Q: The target is a YfiT family bacillithiol transferase from Robertkochia, possibly just one domain of it.

Target sequence: MEKQELELLRYPIGRFVLPGKPSLEDVEKSISIIKAFPELLKGEVEGLDDAQLDTPYRPEGWTLRQVVHHVADSHMNAYIRFKWTLTEDTPEIKTYREGEWAKLPDVNGTPIEMSMSLLEALHRKWVYLLKALNPGQWQLVLYHPGFGKEIILSQLVCQYSWHCMHHLGHIRSLKESNNWP

Starting minibinder: MSESEIKERRKEMRKMQVENMIANIARFKKQGNDEAIDAVMFMLMDILQKDPDFDKEKIMERVEKALN

A: Every structure and binding change here is computed from models of the interface, not measured.

Q: Does the Arg9Lys, Glu35Val, Met43Glu variant bind the target more tightly than the starting design does?

A: No, less tightly, by prediction, and it has no reliable pose. In the starting binder, Arg9 on the first helix rests against target Leu8. On the second helix, Glu35 forms a salt bridge with target Lys35, and Met43 lies against target Ile33, Leu40 and Met165. Valine cannot make that bridge, and glutamate brings charge to a greasy patch. Either could hurt, but the mutations come together. The starting design remains the current lead.

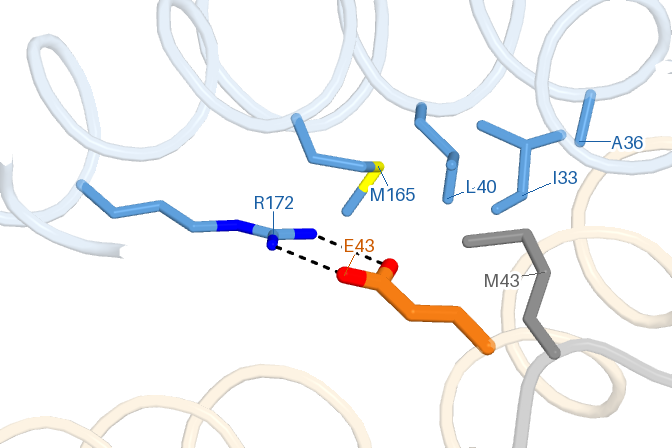
Met43Glu near target Ile33, Ala36, Leu40, Met165 and Arg172, with the old side chain gray, the new one orange and target residues blue. In every panel, a dashed line is a polar contact in that particular model; the text goes by what most predictions agree on, which may be fewer bonds.

Q: Do Gln17Leu, Asn24Gln and Phe42Tyr together weaken or strengthen binding?

A: They strengthen it, the model predicts. On the first helix, Gln17 only grazes the target, whereas Leu17 settles against target Met165, Leu168 and Arg172. Gln24 meets target Leu40 as Asn24 does. On the second helix, Tyr42 keeps phenylalanine's contacts with target Glu28, Lys29 and Ser32 and adds a hydrogen bond to Glu28. Better nonpolar packing and the added hydroxyl may both help. All three mutations are carried forward.

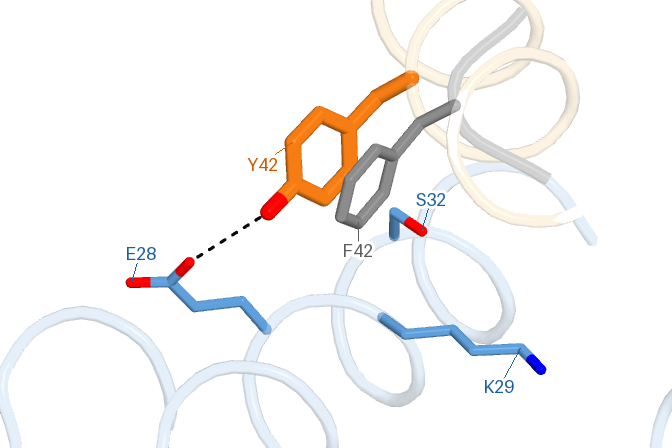
Phe42Tyr beside target Glu28, Lys29 and Ser32.

Q: Assume Arg10Val, Leu17Met and Tyr42Arg are introduced. Is binding predicted to drop?

A: Yes, sharply, and the binder cannot be placed with confidence. In the current lead, Arg10 on the first helix forms a salt bridge with target Glu7 and a hydrogen bond to the backbone of target Tyr11. Valine's side chain can do neither. Methionine is floppier than Leu17, and arginine at 42 trades a ring for a positive charge near target Lys29. The blame could lie with any of them.

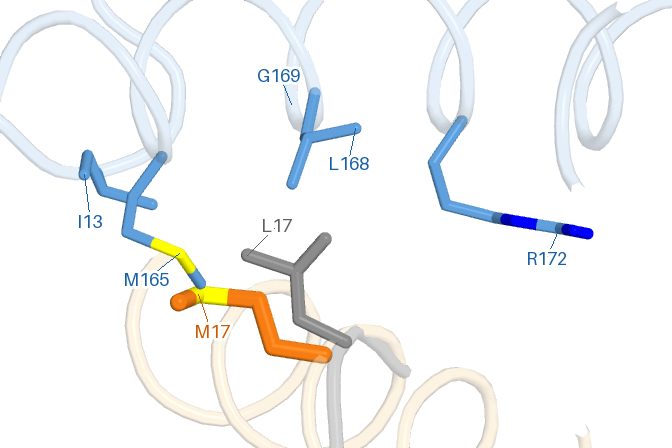
Leu17Met, laid onto the earlier pose, near target Ile13, Met165, Leu168, Gly169 and Arg172.

Q: How's binding affected by Arg27Gln?

A: Very negatively, in the prediction, with no dependable pose. Binder Arg27, on the first helix, forms salt bridges with target Glu39 and Glu46. Neutral glutamine gives those up, which seems to outweigh any relief from repulsion by nearby target Lys42.

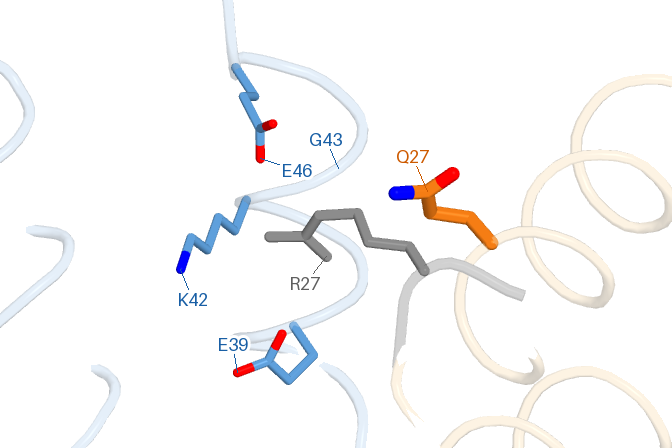
Arg27Gln near target Glu39, Lys42, Gly43 and Glu46.

Q: What happens to binding in the Ile6Glu, Arg10His, Met16Arg variant?

A: It likely goes far down, and the modelled placement becomes uncertain. All three sit on the binder's first helix. Ile6 leans on target Gln4 and Leu8, a contact less suited to charged glutamate. Histidine is shorter than Arg10 and mostly neutral, so it may lose the bridge to target Glu7. Met16 lies along target Arg172 and Glu176, where arginine would meet both like and opposite charges. These effects cannot be separated.

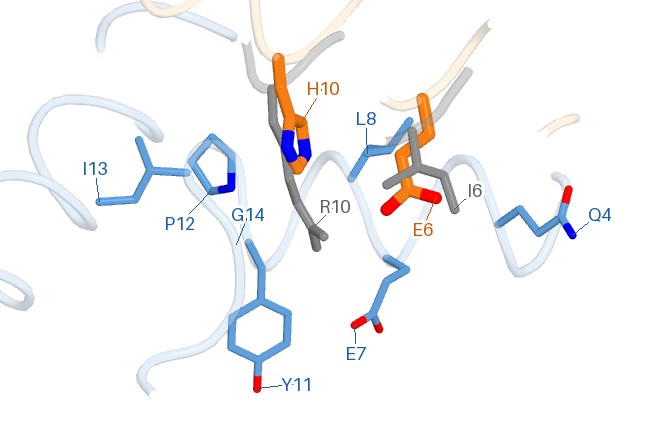
Arg10His and Ile6Glu near target Gln4, Glu7, Leu8, Tyr11, Pro12, Ile13 and Gly14.

Q: Is the Ile6Met, Leu17Arg, Asn20Gln variant a stronger or weaker binder than the current lead?

A: Much weaker, as modelled, and without a convincing pose. Arginine replaces binder Leu17 beside target Met165, Leu168 and Arg172, plausibly putting charge into a nonpolar contact next to another positive group. Lengthening Asn20, also on the first helix, could upset its hydrogen bond to target Glu44, and methionine reshapes Ile6's contact with target Leu8. No single cause is established.

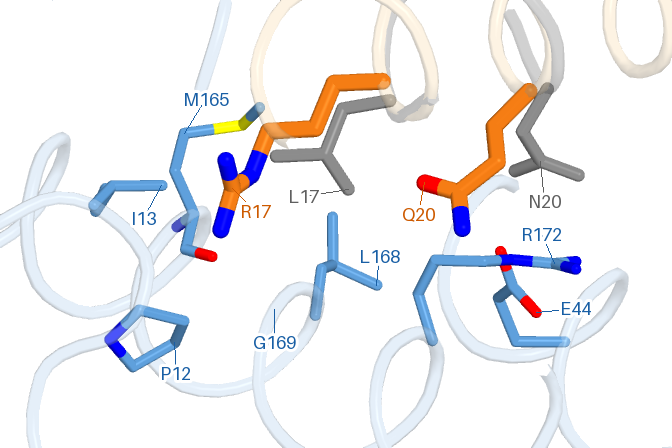
Leu17Arg and Asn20Gln, laid onto the earlier pose, near target Pro12, Ile13, Glu44, Met165, Leu168, Gly169 and Arg172.

Q: Does the Met16Val variant bind more tightly than the current lead?

A: No, it is predicted to bind less tightly, and its pose is unresolved. Binder Met16 is long enough to lie along target Arg172 and Glu176. Short, branched valine probably cannot reach as far, and it is also less comfortable in a helix.

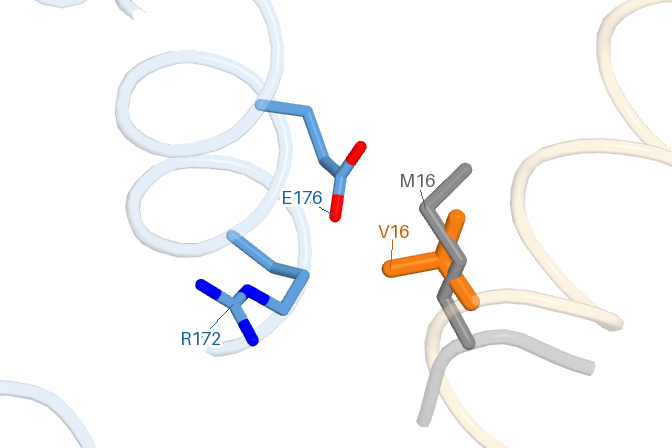
Met16Val beside target Arg172 and Glu176.

Q: Do Met1Asp, Arg10Met and Met16Lys weaken or strengthen binding?

A: They weaken predicted binding greatly, leaving no trustworthy pose. Met1, in the binder's opening loop, touches target Leu8 and makes backbone hydrogen bonds to target Glu2 and Gln4. Aspartate puts negative charge by that acidic stretch. Methionine lacks Arg10's polar end, and lysine at 16 brings positive charge toward target Arg172. Each is a possible contributor.

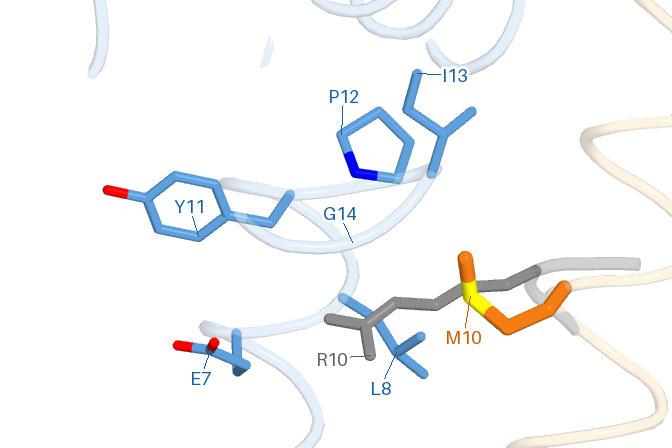
Arg10Met, laid onto the earlier pose, near target Glu7, Leu8, Tyr11, Pro12, Ile13 and Gly14.

Q: Suppose Ala39Gly is introduced. Is binding predicted to drop?

A: Yes, it is predicted to drop, and the model no longer settles on a pose. Binder Ala39, on the second helix, touches target Lys35. Glycine removes that methyl group and tends to loosen helices, either of which may matter in this particular design.

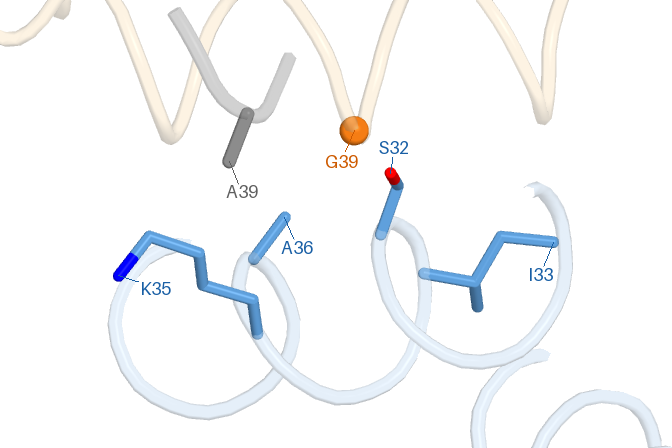
Ala39Gly near target Ser32, Ile33, Lys35 and Ala36.

Q: How's binding affected by Ala36Gln?

A: Negatively, by a wide predicted margin, with no clear placement. The binder's Ala36, on the second helix, has no lasting contact with the target, so lost contacts do not explain this. Glutamine may simply be too long for the space.

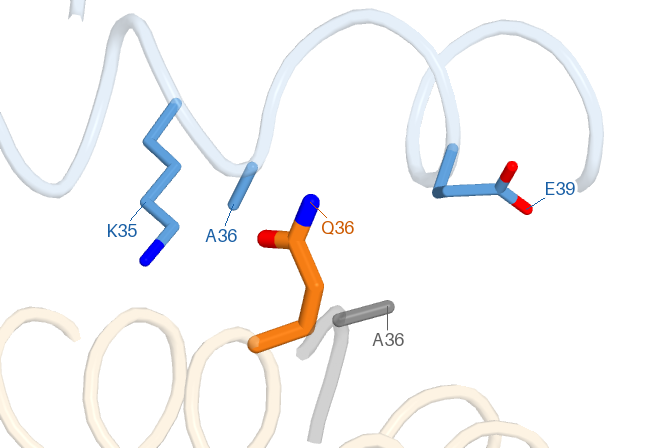
Binder Ala36Gln near target Lys35, Ala36 and Glu39.

Q: What happens to binding in the Ala36Asn variant?

A: It likely goes up a great deal. Where alanine makes no steady contact, binder Asn36 forms a hydrogen bond to target Glu39. Asparagine has glutamine's amide on a chain one carbon shorter, which suggests that reach matters here. The pose also shifts: binder Arg9 gains a salt bridge with target Glu5, while Arg10 loses its links to target Glu7 and Tyr11. The gain may therefore reflect more than the new bond. This variant becomes the current lead.

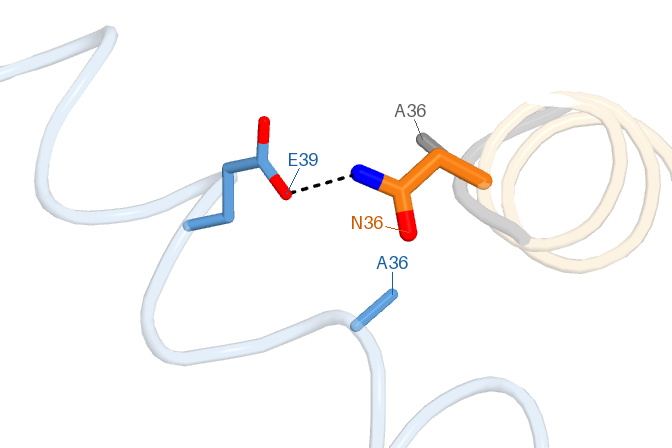
Binder Ala36Asn near target Ala36 and Glu39, with the old binder laid onto the new pose.

Q: Is the Tyr42Lys variant stronger or weaker than the current lead?

A: Far weaker, the model says, and its position is in doubt. Binder Tyr42 now rests on target Lys29, Ser32 and Ile33. Lysine gives up the ring's broad surface and may repel Lys29. That reading also fits the earlier phenylalanine and arginine variants.

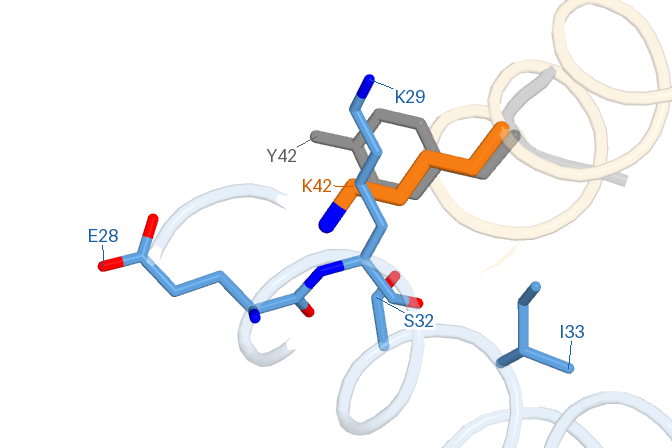
Tyr42Lys, laid onto the earlier pose, near target Glu28, Lys29, Ser32 and Ile33.

Q: Does the Met13Gln variant bind more tightly than the current lead?

A: No, about as tightly, by prediction. Binder Met13, on the first helix, touches target Leu9, Pro12 and Ser173. Glutamine keeps the Pro12 contact and adds a hydrogen bond to the backbone of target Leu8, apparently an even trade. The current lead is unchanged.

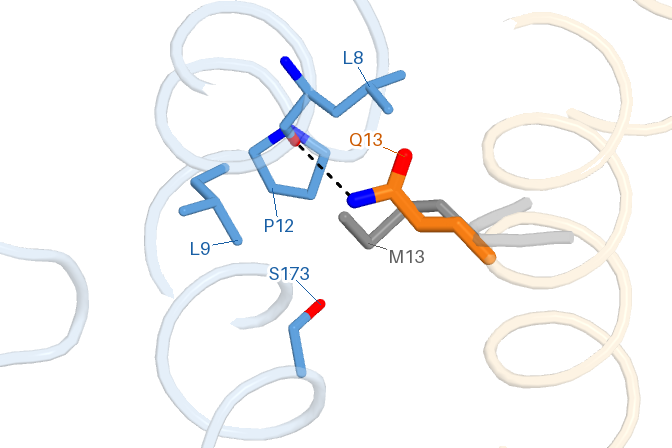
Met13Gln near target Leu8, Leu9, Pro12 and Ser173.

Q: Do Met13Gln, Ala39Gly and Met45Glu together weaken or strengthen binding?

A: They strengthen it, in the model. On the second helix, Met45 has no regular partner, but Glu45 forms a salt bridge with target Lys29. Gln13 again bonds to the target's Leu8 backbone, and position 39 only brushes the target as either alanine or glycine. Binder Asn36 switches its hydrogen bond from target Glu39 to Lys35.

Alone, Met13Gln is neutral and Ala39Gly is unfavorable on an earlier lead. That makes the salt bridge an appealing explanation, but no round isolates Met45Glu. All three are carried forward.

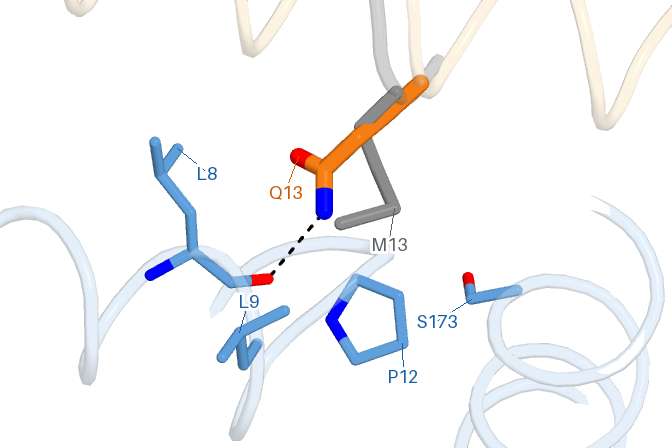
Met13Gln shown with target Leu8, Leu9, Pro12 and Ser173.

Q: Assume Ala23Lys is introduced. Is binding predicted to drop?

A: No, it is predicted to stay about level. Neither residue at this site on the binder's first helix keeps contact with the target. Binder Glu35 picks up contacts with target Lys35 and Lys131, without evident benefit. The mutation is not kept.

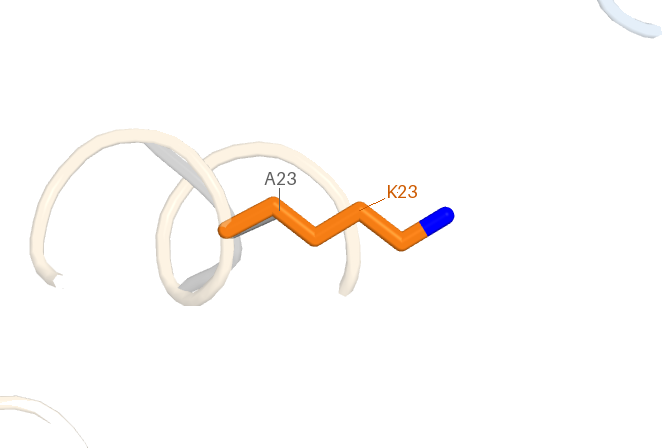
Ala23Lys, with no target residue close enough to be drawn.

Q: How's binding affected by Gln13Trp, Gln24Leu and Asp46Tyr?

A: Very negatively, according to the model, which finds no secure pose. Tryptophan replaces Gln13's bond to the target's Leu8 backbone with a bulky ring. Leucine removes Gln24's amide beside target Leu40, and tyrosine greatly enlarges Asp46, which sits on the second helix against target Met165. Crowding is plausible, though its source is unclear. The current lead stays.

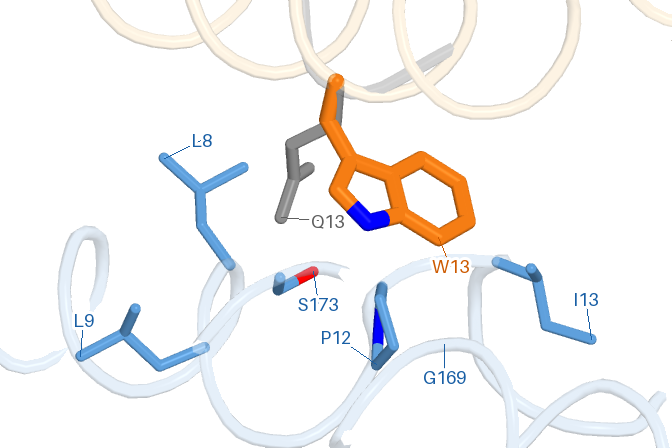
Gln13Trp, laid onto the earlier pose, near target Leu8, Leu9, Pro12, Ile13, Gly169 and Ser173.

Q: Which design is best overall?

A: The one combining Met13Gln, Gln17Leu, Asn24Gln, Ala36Asn, Ala39Gly, Phe42Tyr and Met45Glu. It is predicted to bind far better than the start, with a confidently modelled interface.

Final sequence: MSESEIKERRKEQRKMLVENMIAQIARFKKQGNDENIDGVMYMLEDILQKDPDFDKEKIMERVEKALN

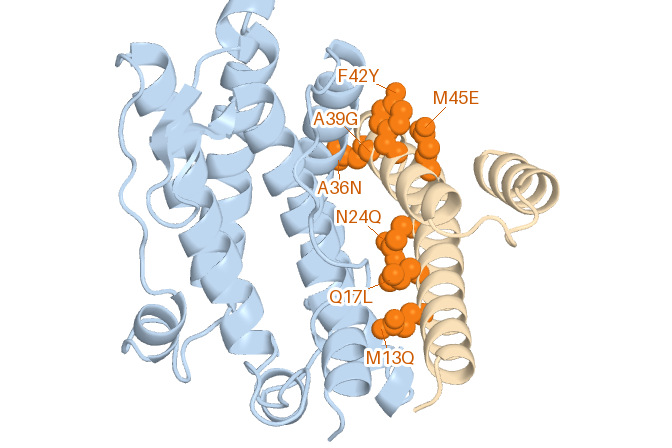
The final complex, with the target pale blue, the binder pale orange and side chains that differ from the start as orange spheres.

Q: What does this target want from a binder?

A: The predictions favor nonpolar packing edged by well-placed polar groups. On the binder's second helix, that means an aromatic ring at 42 against target Lys29, Ser32 and Ile33, and methionine at 43 against target Ile33, Leu40 and Met165. They favor asparagine at 36, the clearest single gain, and the best design has glutamates at 35 and 45 pairing with target Lys35 and Lys29.

On the first helix, they favor a long, uncharged side chain at 16 along target Arg172 and Glu176. Arg9, Arg10 and Gln13 hold the target's stretch from Glu5 to Pro12, while Asn20 bonds to target Glu44 and Arg172, though methionine serves about as well at 13. Leu17 and Arg27 are worth keeping on the evidence of earlier poses, although neither is among the final design's main contacts.

The predictions argue against lysine at 42, valine at 16 and glutamine at 27 or 36. With less certainty, since these changes come only in combinations, they also discourage replacing Arg10, putting charge at 17 or 43, and adding bulky rings at 13 or 46.